Client: The target is a DUF86 domain-containing protein: MSERGDVPALKDIVEAINRVQRYIGTMGLSEFLENTEKQDAVARNLGVIGEAVKKISPEFRRKHSEIEWTQMAGFRDKIVHDYYGVNLKILWDVILEKLPGLKDQVTTLLDEAAD

The starting nanobody is: EVQLVESGGGLVQPGGSLRLSCAASGFDFEDFFMSWVRQAPGKGLEWIGRILTTDGTNYNPSLKSLVTISRDNSKNTLYLQMNSLRAEDTATYYCARDRPPGPTDPLLNLEYWGQGTTVTVSS

Computed backbone of the complex, before any changes:
């Protein structure tokens, strides 16, 4: 089994998603758009996800192609280019819509590796 | 007080089309995802789809070709367009406020349901 070297990066992904979800809590979009501290904390952790994906071997990523690795790797680049609230609204939708499923997928991979 | 009121149901012929509405009040409508769900007589709940704050949509794969979800934030109104209706589309249709993150089952992320509107597809 070749996935032991990828486990630390997978754990970083899950931890970063958990942090994002905790930071947002129950706030709505308008509240998020007015809170630059939360925006910065979320952006940092999305960057952590993107860097962690780049550390995962190409072989492992091909083996688990159901996971949207390329989308995750691009999270930081989208944030760096955002000068208007429009990109934050897109980011908000990605956070709420995509991250829960991604966390479940990566957690399943971690559970399988522990077996 | 959060309120969701569905309307636009009724009798429609097979092959017909119908647009349902969901009037929202008591919350910042455009800040939330919204979902449509249906329940056929004697059956369980079936998630139809959701609309995101950017108006992007996700659909139940089995219904994707039959429905279109949209909304008008200036009217606080959610819409469900249904086309090529069949007898098996007879159901009570509900809108609900959708609040991920949560489990992957989309029904478990829904809060504040409307009372429903009934669609009957019959010749």
């Amino acid at each position: 089994m070749s996935e032991r070297g990828d486990v630390p990066a997978l754990k970083d992904i899950v931890e970063a998603i958990n942090r994002v979800q905790r930071y947002i809590g129950t706030m709505g979009l308008s509240e998020f758009l007015e809170n630059t501290e939360k925006q910065d904390a979320v952006a940092r952790n999305l960057g952590v996800i993107g860097e962690a994906v780049k550390k995962i071997s190409p072989e492992f990523r091909r083996k688990h192609s159901e996971i949207e690795w390329t989308q995750m790797a691009g999270f930081r680049d989208k944030i760096v280019h955002d000068y208007y609230g429009v990109n934050l609204k897109i980011l908000w939708d990605v956070i709420l819509e995509k991250l829960p499923g991604l966390k479940d997928q990566v957690t399943t991979l971690l559970d399988e590796a522990a077996d | 007080e959060v309120q969701l009121v569905e309307s636009g149901g009724g009798l429609v012929q097979p092959g017909g089309s119908l647009r349902l509405s969901c009037a929202a009040s008591g919350f910042d409508f455009e800040d939330f995802f919204m979902s449509w769900v249906r329940q056929a007589p004697g059956k369980g709940l079936e998630w139809i789809g959701r609309i995101l704050t950017t108006d992007g949509t996700n659909y139940n794969p089995s219904l994707k070709s039959l429905v279109t979800i949209s909304r008008d934030n200036s009217k606080n109104t959610l819409y469900l367009q249904m086309n090529s209706l069949r007898a098996e589309d007879t159901a009570t249709y509900y809108c609900a406020r959708d609040r991920p993150p949560g489990p992957t089952d989309p029904l478990l992320n829904l809060e504040y349901w409307g009372q429903g509107t009934t669609v009957t597809v019959s010749s």

Consultant: Every structure and every effect on binding discussed here is a computational prediction, not a measurement.

Client: What happens with F to R at position 33 of the binder?

Consultant: F33, in CDR1, rests against target D93 and L96. The mutant scores far below the starting design, which remains the parent, the best design so far. The model cannot place it reliably on the target. Arginine might seem a match for D93, but it is probably a poor replacement for a ring covering the nonpolar L96.

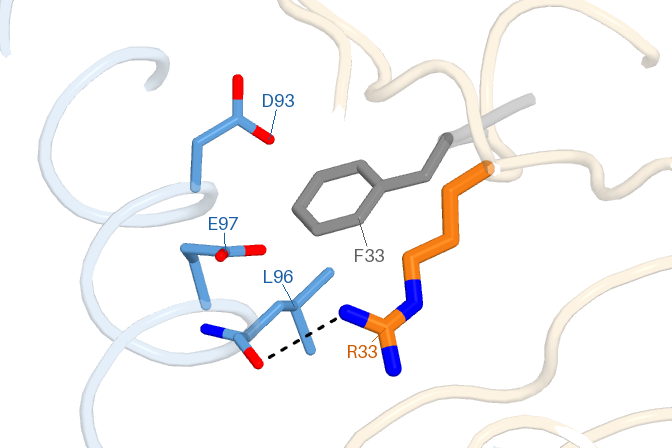
F to R at position 33, with the old side chain in gray, the new one in orange and target D93, L96 and E97 in blue. Dashes in these pictures mark polar contacts in a single prediction; the text follows the consensus of the predictions, so the two can differ.

Client: And L to E at position 52?

Consultant: L52, in CDR2, lies against target D93. This is a large predicted loss, so leucine stays. No dependable binding arrangement emerges, plausibly because the new carboxylate and D93 repel each other.

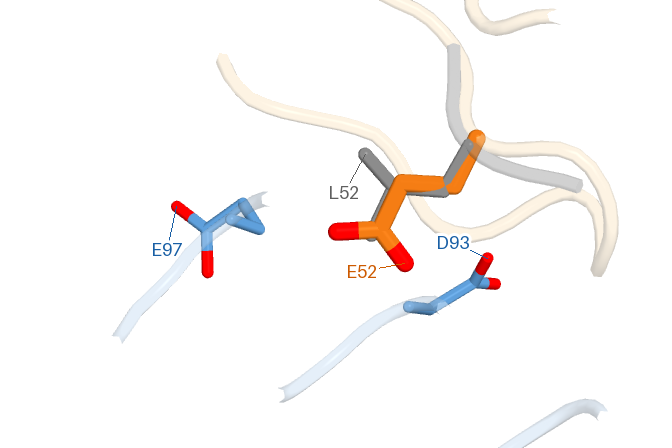
L to E at position 52 near target D93 and E97, with the mutant laid onto the parent's pose.

Client: What about P to V at position 101?

Consultant: Binder P101, in CDR3, contacts target Q21. Predicted affinity is higher, and V101 enters the parent. Valine only grazes target Q21, L96 and P100, so the contacts do not explain the gain. Removing proline's backbone constraint may let the loop settle differently.

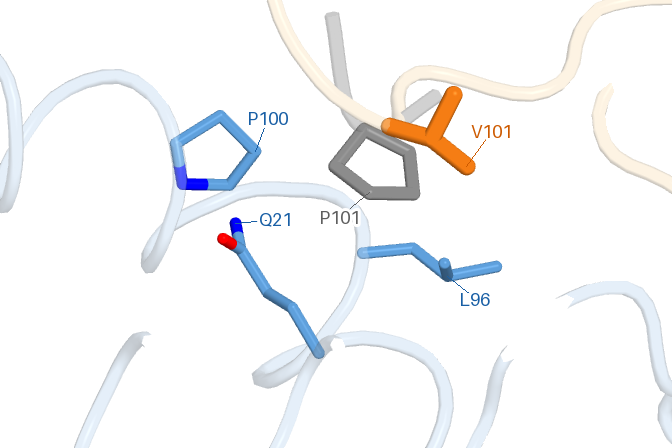
P to V at position 101, with target Q21, L96 and P100.

Client: How does T to R at position 53 fare?

Consultant: T53, in CDR2, sits against target L29 and hydrogen-bonds to target D93 through both backbone and side chain. The mutant scores far below the parent and is set aside. Its placement is uncertain, but a long arginine seems unlikely to reproduce the close fit of a small hydroxyl-bearing residue.

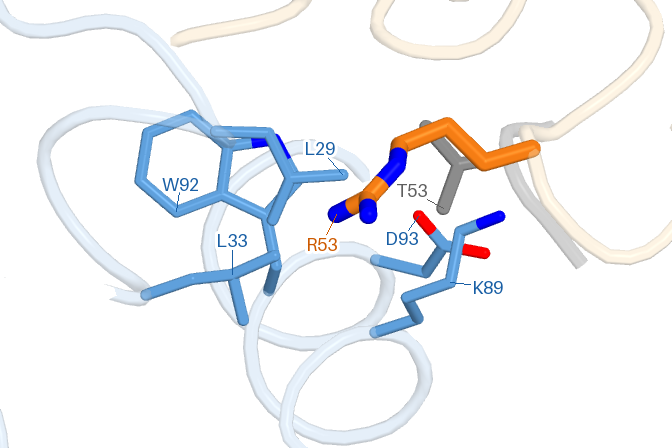
T to R at position 53, laid onto the parent's pose, with target L29, K89, W92 and D93.

Client: What does N to R at position 58 do?

Consultant: N58, in CDR2, hydrogen-bonds to target E97. The substitution brings a predicted gain and is carried forward. Arginine lies along E97 and forms a salt bridge with it, so either the added packing or the charge pairing could be responsible.

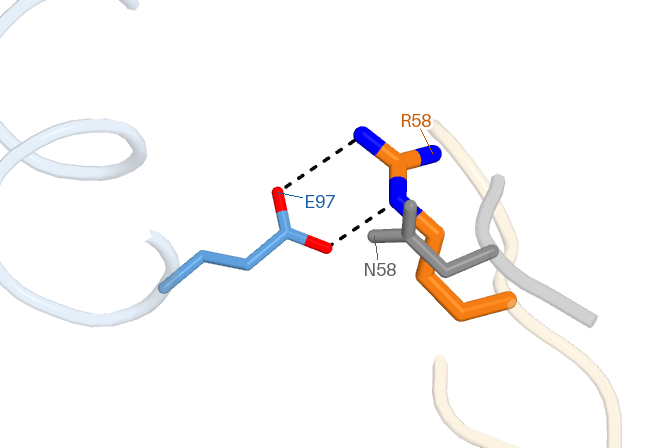
N to R at position 58, beside target E97.

Client: And L to Y at position 52?

Consultant: In this parent, L52 touches target D93 and E97. Predicted affinity is lower, and leucine is retained. Tyrosine keeps both contacts and hydrogen-bonds to E97, while binder R50 gains a salt bridge to E97 and binder T104 reaches target D104. These additions do not account for the loss, though the larger ring may be awkward to accommodate.

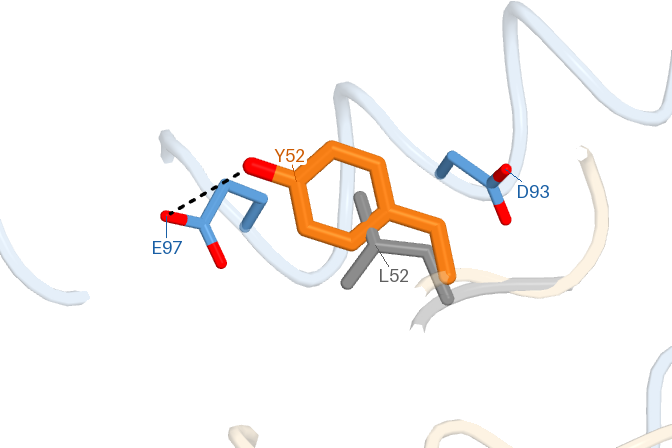
L to Y at position 52, with target D93 and E97.

Client: What about P to I at position 100 of the binder?

Consultant: This CDR3 proline leans on target L96. The result is a predicted loss, so the parent stands. Isoleucine touches target W92 as well as L96, and binder D31 and T53 add contacts, but binder R99 loses a hydrogen bond to the backbone of target M27. Proline may be valuable for holding the loop's shape.

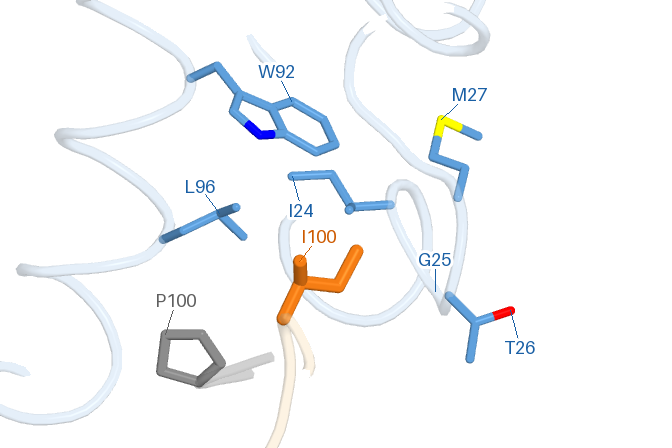
P to I at position 100 near target M27, W92 and L96, with the parent laid onto the mutant's pose.

Client: What comes of R to I at position 58?

Consultant: R58 has both packing and a salt bridge with target E97. The mutant scores about level with the parent, which keeps arginine. Isoleucine still lies against E97, and binder R50 now supplies a salt bridge to it. That suggests position 58 need not be charged if a neighbor can take over.

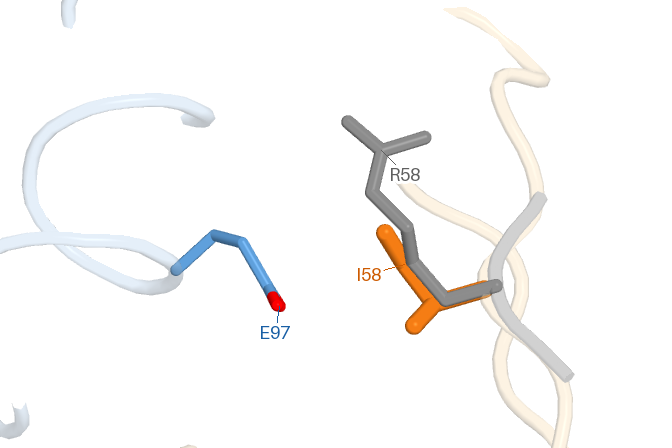
R to I at position 58, beside target E97.

Client: And T to N at position 104?

Consultant: Binder T104, in CDR3, only brushes target P100 and G101. Predicted affinity is essentially unchanged, and threonine stays. Asparagine sits more closely against both residues, but that extra contact appears to be worth little.

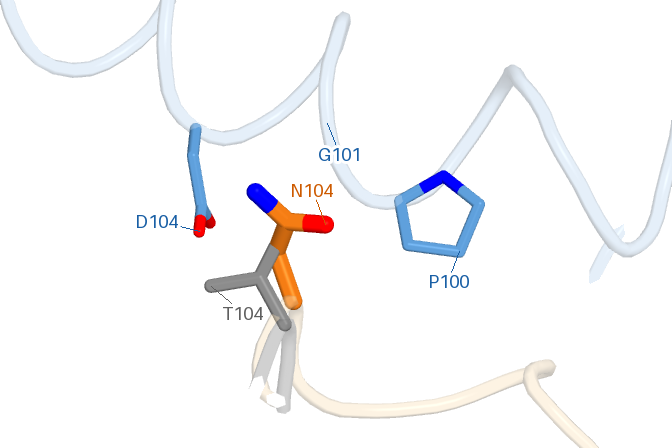
T to N at position 104, with target P100, G101 and D104.

Client: How about R to F at position 58?

Consultant: Again this replaces the arginine paired with target E97. The mutant scores below the parent and is dropped. Phenylalanine contacts E97 and binder R50 forms a salt bridge, just as with isoleucine, so the contacts do not separate the two. Perhaps a rigid aromatic ring fits less well beside this carboxylate.

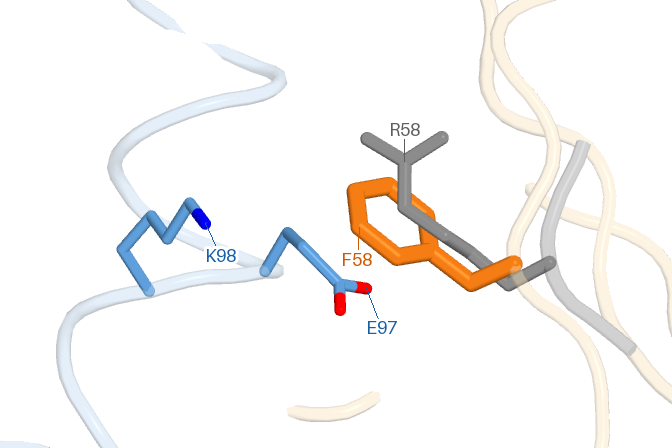
R to F at position 58, with target E97 and K98.

Client: What if R to H at position 58 is combined with P to Q at position 100?

Consultant: Binder R58 pairs with target E97, and binder P100 meets target L96. Predicted affinity is much lower, and neither substitution is kept. Histidine touches and hydrogen-bonds to E97 without a salt bridge, while glutamine still reaches L96. Lost charge pairing and a looser CDR3 could both contribute, but their shares cannot be separated.

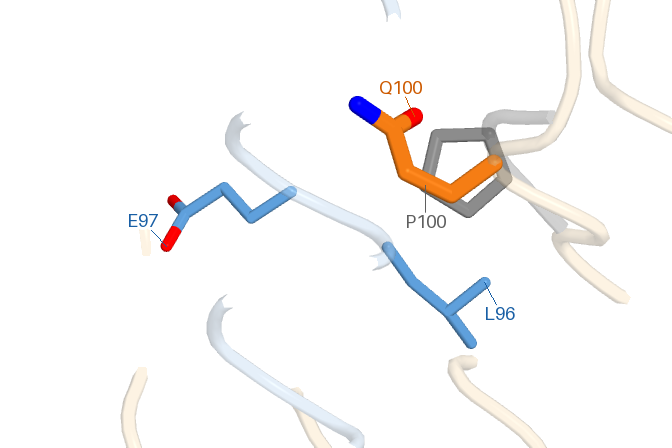
P to Q at position 100, with target L96 and E97.

Client: What about F to K at position 33, P to F at position 100 and T to N at position 104 together?

Consultant: In the parent, F33 covers target D93, L96 and E97, binder P100 also meets L96, and T104 skims target P100 and G101. The predicted loss is large, leaving the parent unchanged. Lysine forms a salt bridge with E97, phenylalanine lies against target G28 and W92, and asparagine hydrogen-bonds to target G101 and D104. Meanwhile, binder T53 loses target L29, and binder R99 loses target G25 and T26. Since N104 alone is neutral, the likelier causes are the other two substitutions, which both give up contact with L96.

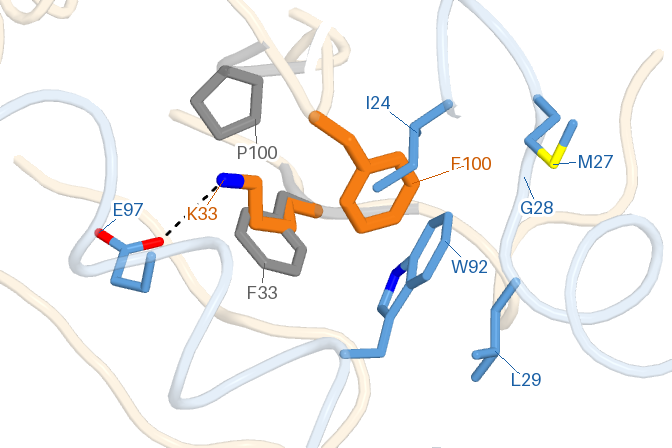
P to F at position 100 and F to K at position 33 near target G28, W92 and E97, with the parent laid onto the mutant's pose.

Client: And D to H at position 31 with P to V at position 100?

Consultant: D31, in CDR1, touches target L29 and S30 and hydrogen-bonds to the backbone and side chain of S30. Binder P100 rests on target L96. The pair scores below the parent and is not adopted. Valine keeps L96, but histidine loses the S30 backbone bond. Binder D28 gains a bond to S30, while binder T53 and R99 lose theirs to target K89 and M27, respectively. Either substitution might be disturbing this network.

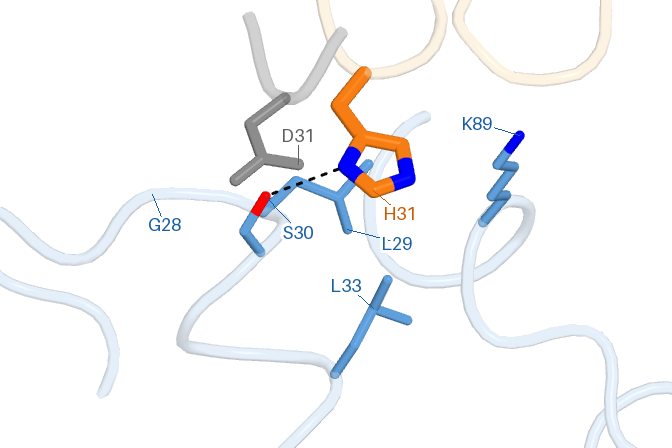
D to H at position 31, with target G28, L29, S30 and K89.

Client: What happens with D to I at position 28 and G to V at position 102?

Consultant: D28, in CDR1, has no lasting contact with the target, and G102, in CDR3, just grazes target P100. Together the substitutions give a predicted gain, and both join the parent. Isoleucine only brushes target S30, and valine makes no consistent contact. However, binder D31 now meets target G28, and binder P103 settles against target P100 and G101. The benefit may come through loop shape, and neither substitution can be credited alone.

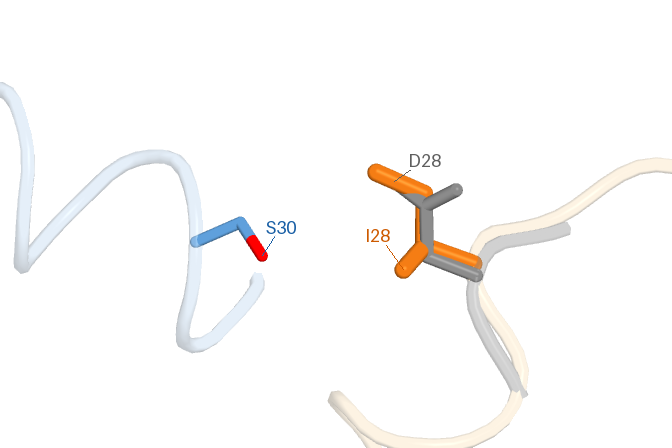
D to I at position 28, near target S30.

Client: What about V to P at position 101, restoring the starting residue?

Consultant: Binder V101 makes only glancing contact with target P100. Predicted affinity is lower, so valine stays. Proline rests against target L96, but binder P103 loses its contact with target G101. In this version of the loop, proline's constraint may position its neighbors less favorably.

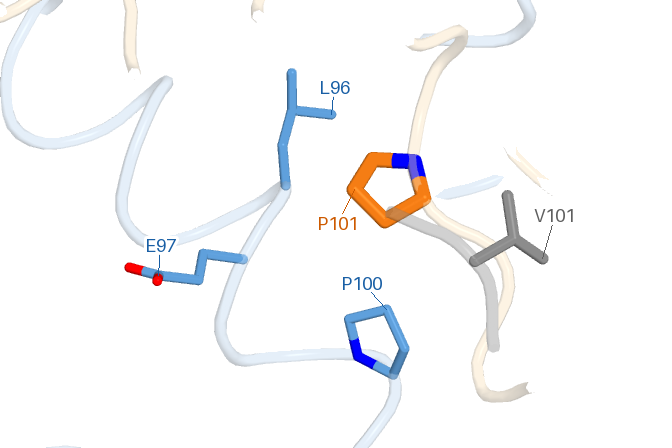
V to P at position 101, with target L96, E97 and P100.

Client: And D to S at position 31?

Consultant: D31 now lies against target G28, L29 and S30, with hydrogen bonds to S30. There is no appreciable predicted change, and the parent keeps aspartate. Serine preserves the S30 bonds and adds a backbone-to-backbone bond with L29. A small hydrogen-bonding side chain seems sufficient here, charged or not.

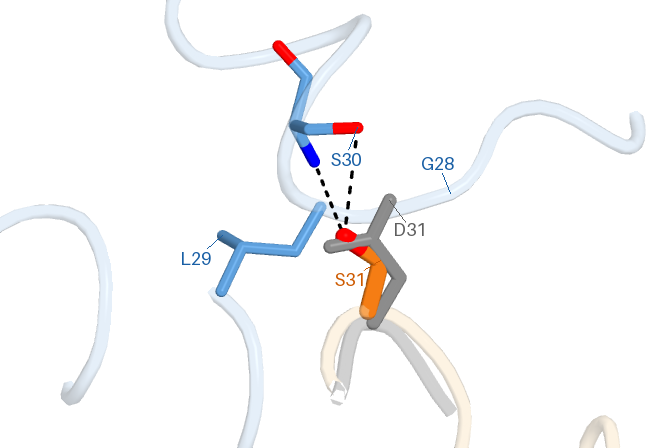
D to S at position 31, with target G28, L29 and S30.

Client: How does P to S at position 103 fare?

Consultant: Binder P103, in CDR3, sits against target P100, G101 and D104. This is a predicted loss and is not carried forward. Serine retains only a light touch on target P100, so the missing ring probably costs packing, loop rigidity or both.

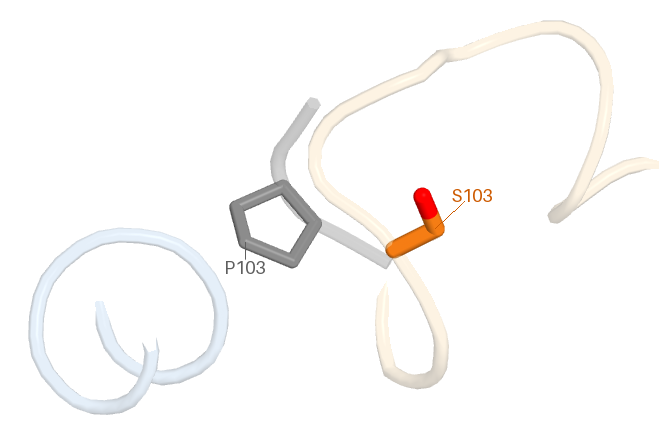
P to S at position 103, with the parent laid onto the mutant's pose.

Client: What about D to N at position 98, V to P at position 101 and P to T at position 103 together?

Consultant: All are in CDR3. Binder D98 has no persistent target contact, V101 skims target P100, and P103 lies against target P100, G101 and D104. The mutant scores above the parent and replaces it. N98 still makes no regular contact, P101 meets target L96, and T103 only grazes target P100. Elsewhere, binder D31 gains a backbone bond with target L29, binder F32 reaches target M27, and binder R50 forms a salt bridge with target E97 as R58 loses its packing there.

P101 alone is a predicted loss, as is serine at position 103, so these positions may depend on one another. The loop might be reseating the binder, but no mutant isolates N98 or T103.

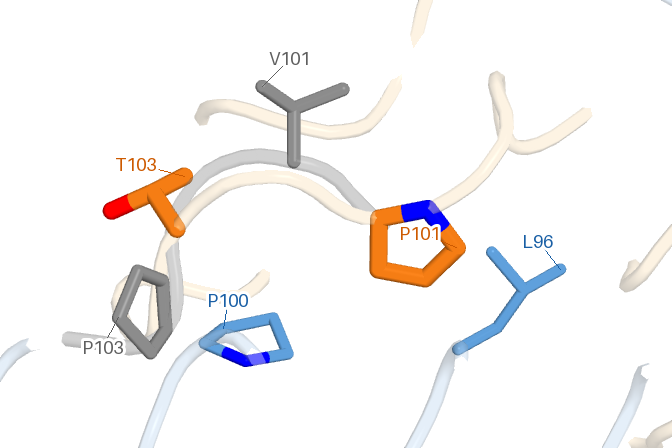
P to T at position 103 and V to P at position 101 near target L96 and P100, with the parent laid onto the mutant's pose.

Client: And R to N at position 50 with T to R at position 53?

Consultant: In CDR2, R50 pairs with target E97, while T53 touches target L29 and K89 and hydrogen-bonds to K89 and D93. Predicted affinity is far lower, so the parent is retained. N50 has no stable contact. R53 keeps L29 and forms a salt bridge with D93, but threonine's backbone bonds disappear. Binder F33 also loses D93 and E97, and binder D31 loses its backbone bond to L29. This fits the large loss with R53 alone, although removing R50 may add to it.

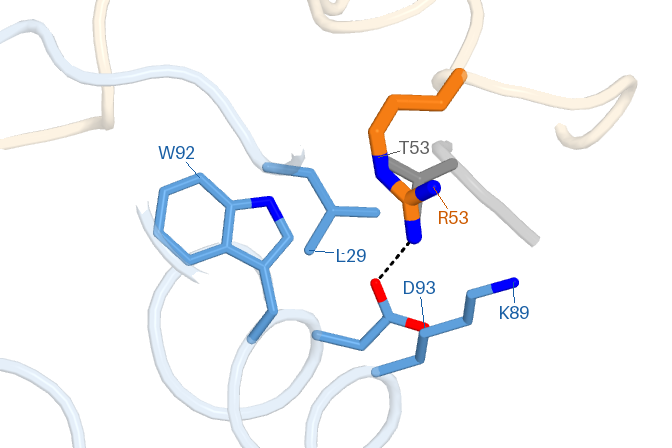
T to R at position 53, with target L29, K89, W92 and D93.

Client: Which design ranks highest overall?

Consultant: The current parent, which scores far above the start. It carries I28, R58, N98, V102 and T103, with position 101 back to proline: EVQLVESGGGLVQPGGSLRLSCAASGFIFEDFFMSWVRQAPGKGLEWIGRILTTDGTRYNPSLKSLVTISRDNSKNTLYLQMNSLRAEDTATYYCARNRPPVTTDPLLNLEYWGQGTTVTVSS

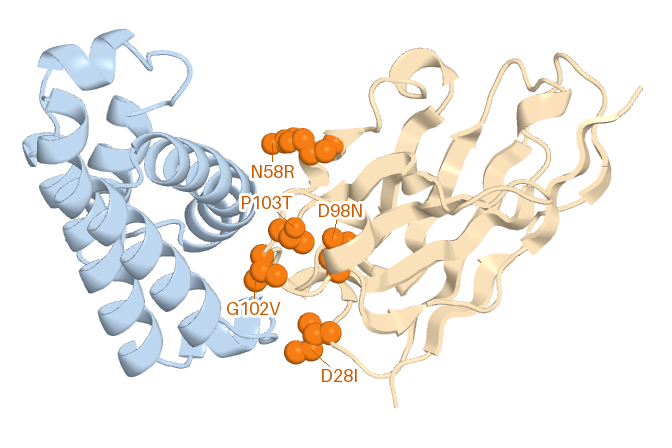
The whole final complex, with the target in pale blue, the binder in pale orange and side chains that differ from the start as orange spheres.

Client: What does this target want from a binder?

Consultant: The confidently modelled final interface centers on the target's helical D93, L96 and E97. The predictions favor the binder's aromatic F33 over that patch, an aliphatic L52 beside it, and small T53 and T54 hydrogen-bonding to D93. Binder R50 and R58 pair with E97, though isoleucine does about as well at 58 where tried.

At target G28 to S30, they favor a small polar binder residue at 31, either aspartate or serine. In CDR3, binder R99 and P100 meet the target loop around G25 and T26, and every mutant replacing that proline scores lower. Positions 98 and 101 to 103 are best judged in combination.

The predictions argue against a positive charge at binder position 33, an acid or tyrosine at 52, arginine at 53 and phenylalanine at 58. A new salt bridge to this acidic helix does not appear to repay the loss of close packing and backbone hydrogen bonds.